# Fitting a helical minibinder to the wall of a beta-barrel

A beta-sheet is an awkward surface to grip. Its backbone polar groups are mostly paired with one another, so a binder has to work largely with the side chains, covering the nonpolar ones without stranding a charge away from water. The target here, an outer membrane protein beta-barrel domain-containing protein from Pedobacter, poses this problem with strands rich in aliphatic and aromatic residues, bordered by more polar loops.

The target sequence is: MKKNLLTVLLILLLGSATFAQMNGNYNYSIAVNGYSLMQMPKILNQKNAEKFSDFSFRGGMIKFNDNQISYRLGGSYLKNDVELVNNCVGCQEANGKMTDYAFKLGFEKNINFSRIQPYFGFDIGFRYNKFDGTLVSTNDAFDSRDVGSSTLGPNGVETSKTGFTAAPVIGIKINPVSMISLFAESNLEMFYSYERQEMVAADANNTRTLNKYNKTEWLLNPVTVGIQVHLGSIK

The starting design, an 80-residue minibinder, is: QHHNENKNEEKMKAAAKVFLKMFAVLIKLMVVEKALDDIDAAGHGHGHGHEHAYLEKRKEELMKLLEKYFEEFLKILASN

In silico complex, binder last:
């Protein structure tokens, strides 16, 4: 009983401080992504189920504040080992290293509601995504005697995607103190890319092929959480 | 054996639909918030009290709808 009363009292005190903060109190903010759960672009022409990957400290953002609207300028970088599987007859397993760069700019509109600030926004940007690794077939039709002429793998694979992104954004902020916000954010990203797929077959001649595509992918990034620090106080 | 592929694709499509619903509710919340700000900027004459109360109730209803969609979103993401 008294623990609940103390908890309510602490929330009221914190809520009072957070309600006193105005968006116009600081000229800009620096946001750091502490944890992200996101879809990665598909490798090759895979039909695999959508998979989420999680990352720490993937990127950050500078926000330029104008009252209840903030203008967003963000970037991210990722270089990780990955394993991807197409689950079907004649499916493939890809293992290698993925490199991903992104640059974004956009806006967000903050809404004041009690102790929280829900927001929505929109980002546009550019993204580069490269996979460099190997590909093997998981097809049961593979002839196990055919080791010396195995085109089923491991084949050398290098793919690159370069293109334009556009993403509606939603999120929530809370303000434990005037200079700091905790945020959670989600987006649905459209990635329109020019893709190059280069393969080196595991045959006697190391046959090389190059395929080029334009692709549109819809990528759900359901959770990014992190911290914002507000700077450039306005008296 | 590989039924998870179709289930995950349907899950992602459903989650994306709920995401767009949440986005639309947030736009509606912005419209209501602006209407409240316009009333407050006009000096809130004695004749506008019930209009303000109506808009505040509308804001609460939209927040509750947003909470409902957020719970649905999390359930979809957590489903197998």
């Amino acid at each position: 009983m008294k623990k609940n009363l103390l908890t309510v009292l602490l929330i009221l005190l914190l809520g009072s401080a957070t309600f006193a903060q105005m968006n116009g109190n600081y000229n800009y903010s620096i946001a750091v992504n502490g944890y992200s759960l996101m879809q990665m672009p598909k490798i090759l022409n895979q039909k695999n189920a959508e998979k989420f990957s999680d990352f720490s400290f993937r990127g950050g953002m500078i926000k330029f504040n104008d009252n209840q609207i903030s203008y967003r300028l963000g970037g991210s970088y990722l270089k990780n080992d990955v394993e991807l599987v197409n689950n079907c007859v004649g499916c493939q397993e890809a293992n290698g290293k993925m490199t991903d760069y992104a640059f974004k700019l956009g806006f967000e509109k903050n809404i004041n509601f009690s102790r929280i600030q829900p927001y929505f926004g929109f980002d546009i940007g550019f993204r580069y995504n490269k996979f460099d690794g190997t590909l093997v077939s998981t097809n049961d039709a593979f002839d196990s005697r055919d080791v010396g002429s195995s085109t089923l793998g491991p084949n050398g694979v290098e793919t690159s995607k370069t293109g334009f992104t556009a993403a509606p954004v939603i999120g929530i902020k809370i303000n434990p103190v005037s200079m700091i916000s905790l945020f959670a954010e989600s987006n649905l990203e459209m990635f329109y890319s020019y893709e190059r797929q280069e393969m080196v077959a595991a045959d006697a001649n190391n046959t090389r092929t190059l395929n080029k595509y334009n692709k549109t992918e819809w990528l759900l990034n359901p959770v990014t959480v992190g911290i914002q620090v507000h700077l450039g106080s306005i008296k | 054996q590989h039924h998870n592929e179709n289930k995950n694709e349907e899950k992602m499509k459903a989650a994306a639909k709920v995401f767009l619903k949440m986005f639309a509710v947030l736009i509606k919340l912005m419209v209501v918030e602006k209407a409240l700000d316009d009333i407050d900027a006009a000096g809130h004459g004695h004749g506008h009290g019930h209009e303000h109360a109506y808009l505040e109730k509308r804001k609460e209803e939209l927040m509750k709808l947003l909470e409902k969609y957020f719970e649905e979103f999390l359930k979809i993401l957590a489903s197998n």

All structures and binding outcomes here are computational estimates, and none has been measured. Each variant is made from, and compared with, the working design, meaning the best one so far.

## 1. H2P

Is H2P likely to strengthen binding? No, it is probably neutral, and the working design stays as it is. Binder H2, at the start of the first helix, only grazes target N87 and C88, and proline makes no lasting contact. Proline disrupts the middle of a helix but is often tolerated in the first turn, which may be why it costs nothing evident here.

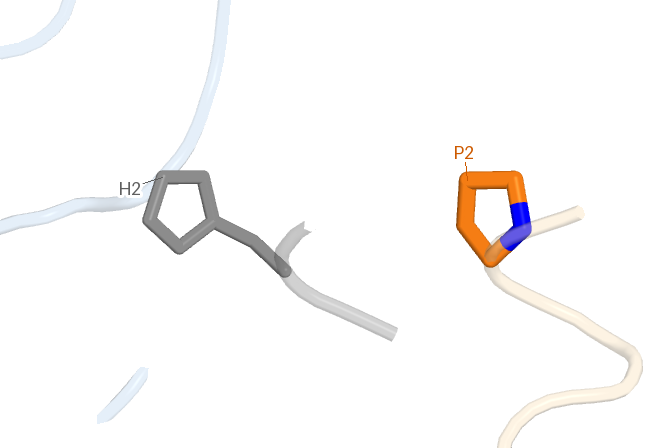
H2P is shown with the old binder overlaid on the new pose and no target residue near enough to draw; close-ups color the old side chain gray, the new one orange and target residues blue. Throughout, dashed lines are the polar contacts of just the one model drawn; the text follows the consensus of the predictions, so the two can differ.

## 2. F19V/K59Q

What happens to affinity when F19V/K59Q is introduced? Predicted affinity falls, and the pair is dropped. Binder F19 lies across target P168 to I170 and S186 to L188, while binder K59 hydrogen-bonds to the backbone of target N112. The variant cannot be placed reliably on the target. Valine may cover too little of the strands, but either substitution could be responsible.

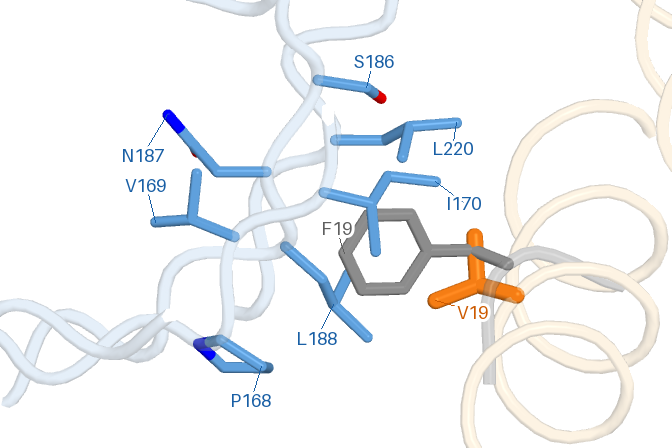
F19V is overlaid on the earlier pose, among target P168, I170, S186 and L188.

## 3. E5K

Does E5K reduce binding? Yes, it is predicted to, so the binder keeps E5. This glutamate rests against target loop residues N48 and A49, and with lysine no convincing bound arrangement emerges. The target's K47 is nearby, so the loop region may disfavor another positive charge, although the contacts do not establish this.

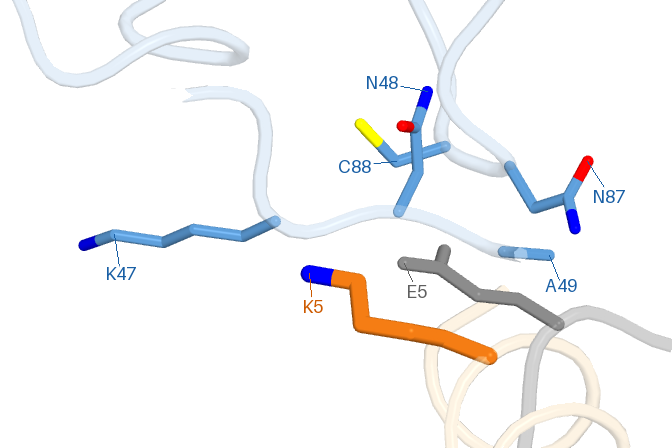
E5K is shown beside target K47, N48, A49 and N87.

## 4. A16L/L77E

Is A16L/L77E likely to strengthen binding? No, it probably weakens it, and neither substitution is kept. Binder A16 sits against target L188, and binder L77, on the second helix, against target P222. The variant's position is uncertain, so its contacts cannot be read. Leucine might crowd the first site, or glutamate might put a charge on a nonpolar ring at the second.

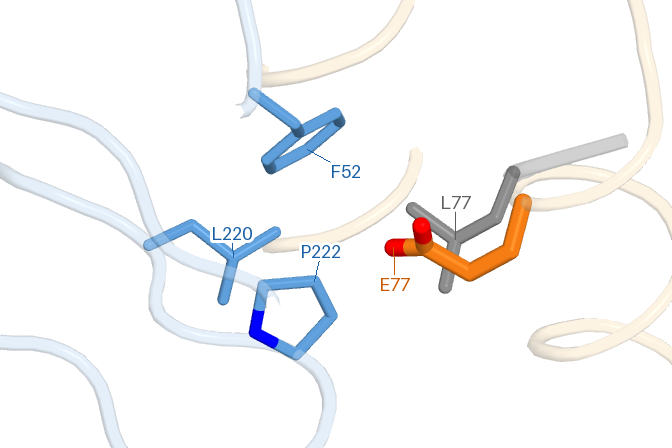
L77E is overlaid on the earlier pose, near target F52, L220 and P222.

## 5. M30G

What happens to affinity with M30G? It is predicted to rise, and this variant becomes the working design. Binder M30 presses against target K109 and F120, whereas glycine only brushes target I111 and F120. One turn away, binder L26 gains contact with target Y119. Glycine usually destabilizes a helix, so the improvement suggests that methionine's bulk keeps neighboring residues from settling onto the sheet.

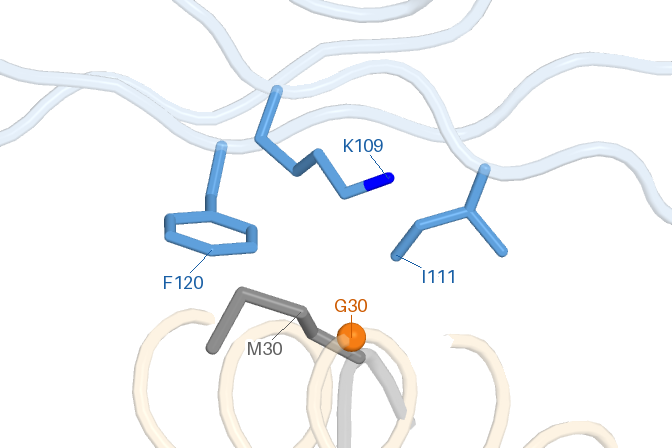
M30G is shown with target K109, I111 and F120.

## 6. F19D

Does F19D reduce binding? Yes, the predicted loss is large, and phenylalanine stays. Its ring covers the strand patch around target I170 and L188 and also reaches target L220. With aspartate, the binder has no dependable placement. A likely reason is that a short, charged side chain gives up nonpolar contact and must shed water without finding a compensating charge.

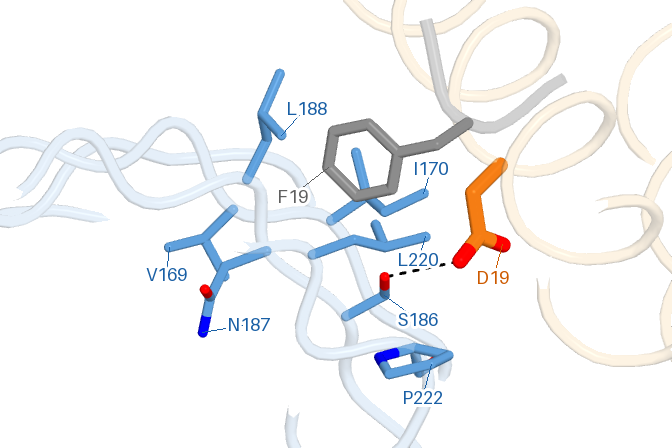
F19D is shown among target I170, S186, N187, L188 and L220.

## 7. F19Y/F73Y

Is F19Y/F73Y likely to strengthen binding? Yes, by a large predicted margin, and both substitutions enter the working design. Binder Y19 retains most of phenylalanine's packing and adds hydrogen bonds to the backbone of target P168, I170 and S186. Binder Y73 stays against target L220 but loses the contact with P222.

Tyrosine plausibly suits this surface because its ring covers nonpolar groups while its hydroxyl reaches polar ones. Since the two substitutions arrive together, neither can claim the gain alone.

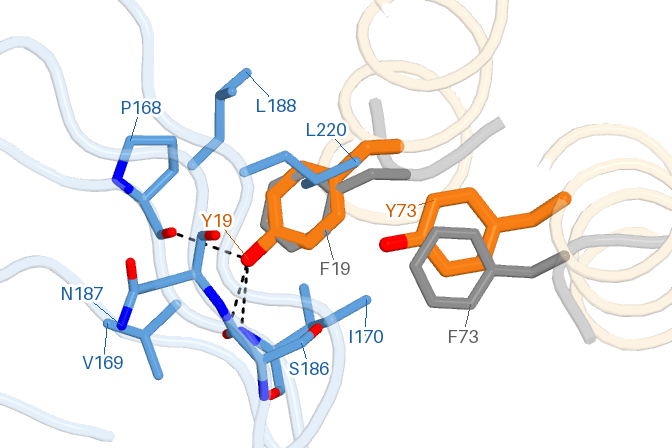
F19Y/F73Y is shown with target P168, I170, S186, L188 and L220.

## 8. E33D/K59D

What happens to affinity when the binder takes on E33D/K59D? Computed affinity falls, so the pair is set aside. Binder E33 forms a salt bridge with target K109 and leans on I111, and both it and binder K59 hydrogen-bond to the backbone of target N112.

In the variant, D33 keeps only the contact with target I111, and D59 just skims target F113. Binder M63 also loses target P118. Aspartate may be too short at position 33, and at position 59 it cannot donate a hydrogen bond as lysine does.

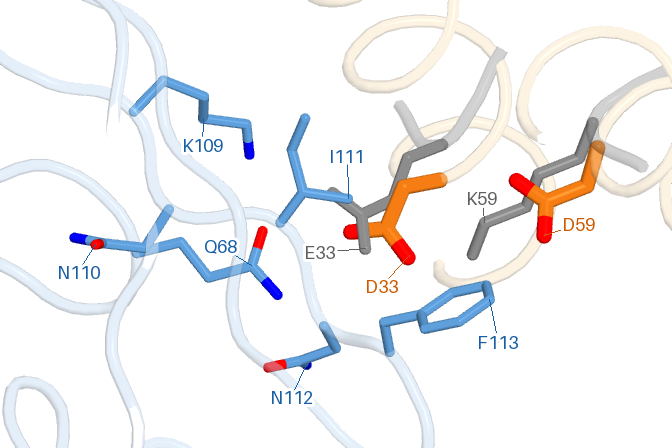
E33D/K59D is shown with target K109, I111, N112 and F113.

## 9. N8R/Y19I

Does N8R/Y19I reduce binding? Yes, a reduction is expected, and the working design is unchanged. Binder N8 lightly touches target N48 and E50, while arginine finds no regular partner. Binder I19 still meets target I170 and S186 but loses tyrosine's backbone hydrogen bonds and wider coverage. That smaller footprint may explain the decline, despite a new hydrogen bond from binder E33 to target Q68, though arginine could contribute.

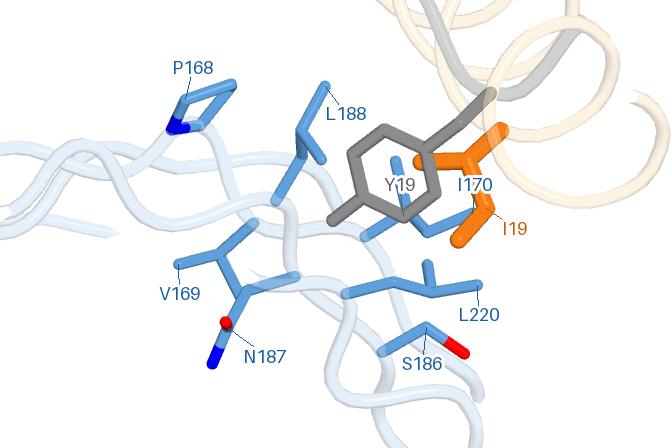
Y19I is shown among target P168, I170, S186, N187 and L188.

## 10. N8Q

Is N8Q likely to strengthen binding? No, it probably makes little difference, and asparagine is retained. The longer glutamine lies against target E50, where binder N8 has only glancing contact with target N48 and E50. A little more contact with this polar loop seems to be worth little, perhaps because water serves these groups equally well.

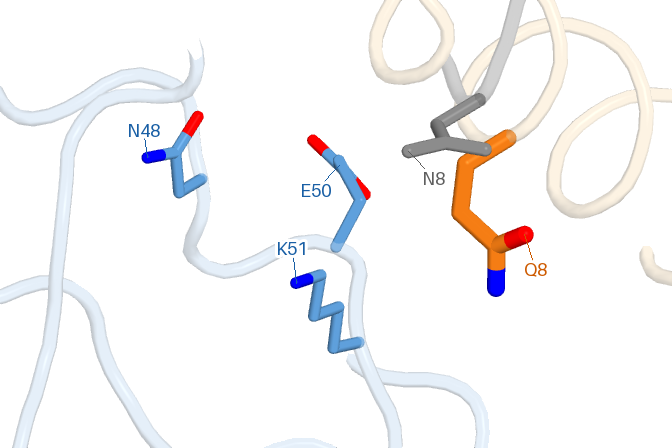
N8Q is shown beside target N48, E50 and K51.

## 11. Y19D/L26V

What happens to affinity with Y19D/L26V? Modelled affinity falls steeply, and both substitutions are discarded. Binder D19 offers a hydrogen bond to target S186 in place of all of tyrosine's packing and backbone bonds. Binder V26 keeps leucine's contacts with target F120 and I170 and adds Y119.

The binder also shifts. Its F23 and I27 leave target F120, and its E9 approaches the like charge of target E50. New contacts from binder E33 to target Q68 and binder F70 to target I172 do not compensate. The result echoes F19D, pointing to aspartate without clearing valine.

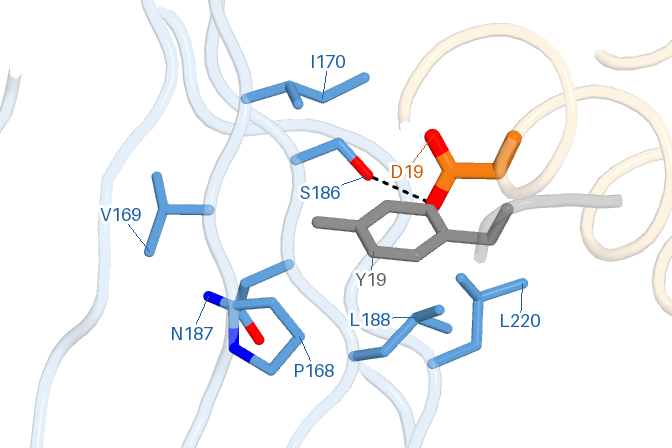
Y19D is shown among target P168, I170, S186 and L188.

## 12. M22I

Does M22I reduce binding? No, predicted binding holds, but with no clear gain the working design keeps methionine. Either side chain rests on target I170. Elsewhere, binder Y19 gains a hydrogen bond to the backbone of target L188, binder L29 and F70 pick up target I111 and I172 respectively, and binder F23 loses target V169. Position 22 appears to accept either nonpolar shape, and the added contacts bring no evident benefit.

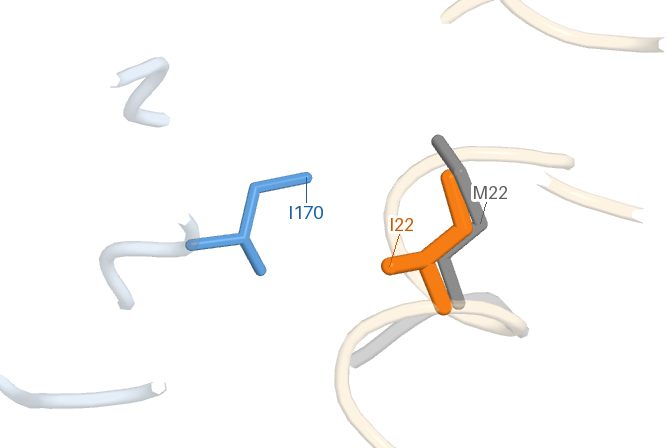
M22I is shown against target I170.

## 13. E5R/E9K

Is E5R/E9K likely to strengthen binding? No, it probably weakens it greatly, so both glutamates stay. Binder E5 now only grazes target K47 and N87, and binder E9 has no persistent partner. Their replacements each brush target E50. Such faint contacts do not explain so large a loss. Together with E5K, the result suggests that turning this stretch from acidic to basic is unfavorable, perhaps through longer-range electrostatics.

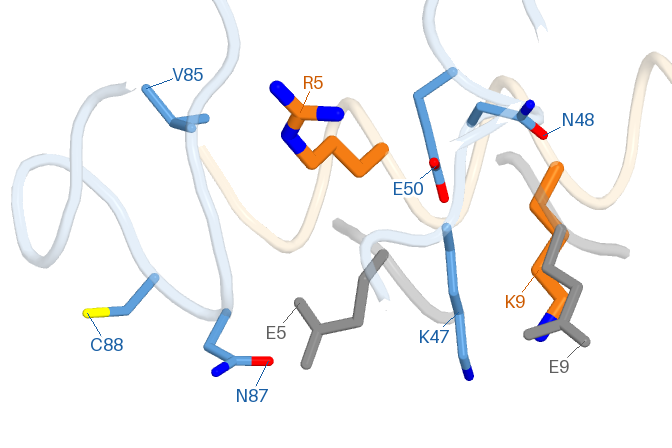
E5R/E9K is shown near target K47, N48, E50 and N87.

## 14. M63Y/Y73N

What happens to affinity when M63Y/Y73N is introduced? It is predicted to drop sharply, and the pair is not kept. On the binder's second helix, M63 fits against target F113 and P118, and Y73 against target L220. No trustworthy placement emerges for the variant. Tyrosine may be too bulky where flexible methionine fits, or asparagine too small and polar to replace a ring.

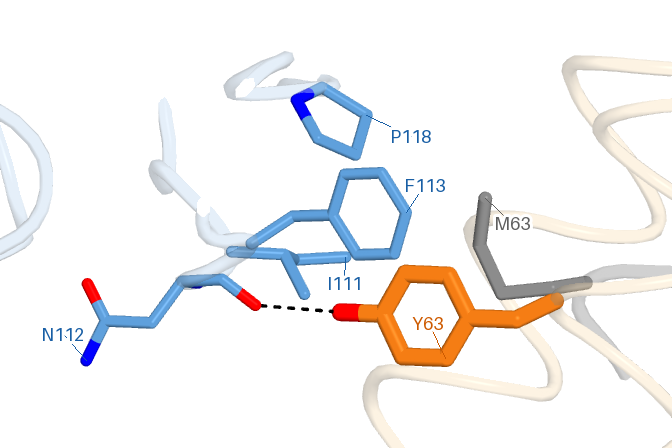
M63Y is shown with target I111, N112, F113 and P118.

## 15. E60A

Does E60A reduce binding? No, binding is expected to hold, and the working design remains the same. Binder E60 makes only marginal contact with target F113, and alanine makes none that persists. The glutamate seems to contribute little, which fits a carboxylate lying near a nonpolar ring at the edge of the interface.

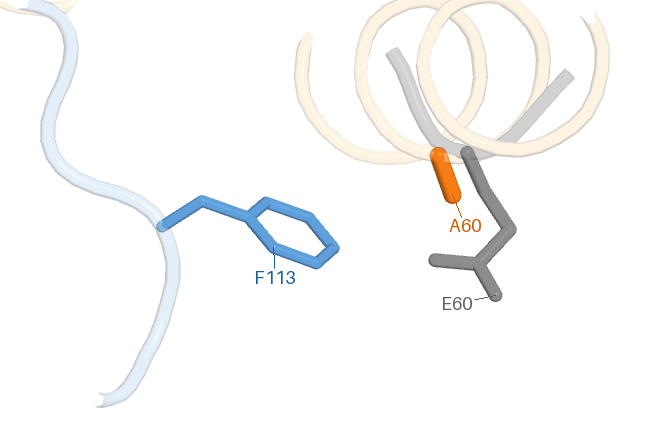
E60A is shown beside target F113.

## 16. A16L/E60R

Is A16L/E60R likely to strengthen binding? No, it is probably neutral and is not carried forward. Binder L16 meets target L188 as alanine does, while binder R60 loses the light touch on target F113.

Binder Y19 trades its backbone hydrogen bonds with target I170 and S186 for a bond with L188, and no longer rests on target P168. Binder L29 gains target I111, and binder E33 bonds to target Q68. Leucine's apparent fit casts suspicion on L77E in variant 4, although the surrounding design differs.

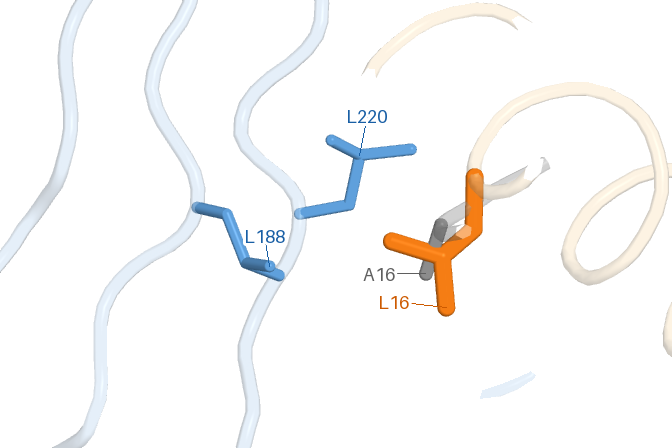
A16L is shown with target L188 and L220.

## 17. E5Q/F23N

What happens to affinity with E5Q/F23N? Computed affinity falls a long way, and neither substitution is adopted. Binder Q5 engages the loops more than glutamate does, lying against target A49 and N87 and bonding to the latter's backbone. However, binder F23 spans target F120, P168, V169 and I170, and asparagine reaches only I170. Losing that aromatic cover is a plausible cause, though removing the charge at position 5 may also matter.

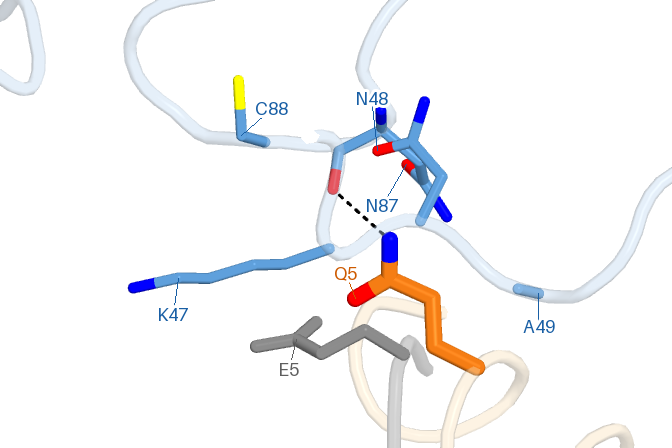
E5Q is shown with target K47, N48, A49 and N87.

## 18. A15M/Y19L

Does A15M/Y19L reduce binding? No, it is predicted to increase it, and this variant becomes the working design. Binder A15 scarcely reaches target L220, whereas methionine settles against both L220 and F52. Binder L19 keeps target I170, S186 and N187 but gives up tyrosine's other contacts, including the backbone hydrogen bonds. Binder F23 loses target V169.

Those hydrogen bonds are evidently dispensable in this combination. Methionine may take over surface that the smaller leucine leaves open, but their contributions cannot be separated.

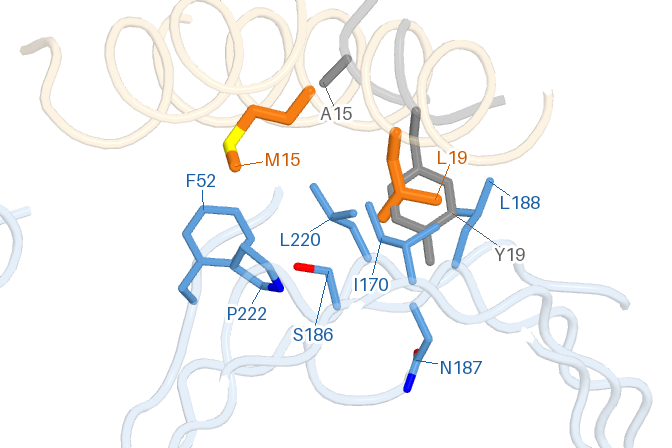
A15M/Y19L is shown with target F52, I170, S186, N187 and L220.

## What this target wants from a binder

The best design overall is variant 18, which carries A15M/F19L/M30G/F73Y relative to the start. It is predicted to bind far better than the starting design, and its interface is modelled with confidence.

Its sequence is: QHHNENKNEEKMKAMAKVLLKMFAVLIKLGVVEKALDDIDAAGHGHGHGHEHAYLEKRKEELMKLLEKYFEEYLKILASN

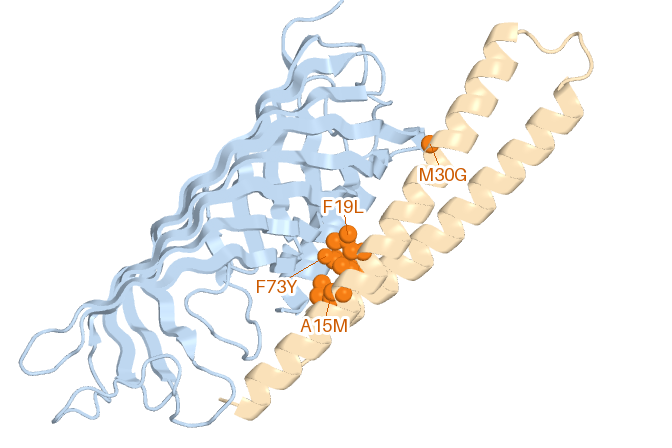
The whole final complex is shown with the target pale blue, the binder pale orange and the side chains that differ from the start as orange spheres.

The predictions favor a long nonpolar face on the binder's first helix. Its M12 and M15 meet target F52, its A16 and L20 meet target L188, and its L19, M22, F23, L26 and I27 cover the region around target I170 and F120. Position 19 does best with a sizable uncharged side chain, either tyrosine or leucine partnered by M15, each seen alongside binder Y73. Position 23 appears to want its ring, while position 30 favors glycine over methionine.

The binder's second helix extends this face, with M63 and L66 on target P118, F70 on target I172, and Y73 and L77 on target P222. In the final model, binder Y73 also hydrogen-bonds to target S186 and the backbone of P222. Long polar side chains are favored at binder E33 and K59, which both reach the backbone of target N112.

The predictions argue against aspartate at binder position 19 and positive charge at position 5. On the less direct evidence of paired substitutions, they also disfavor valine or isoleucine at 19, asparagine at 23 or 73, tyrosine at 63, glutamate at 77, and aspartates at 33 and 59. The single substitutions at positions 2, 8, 22 and 60 leave predicted binding about the same, so those sites appear to offer some freedom.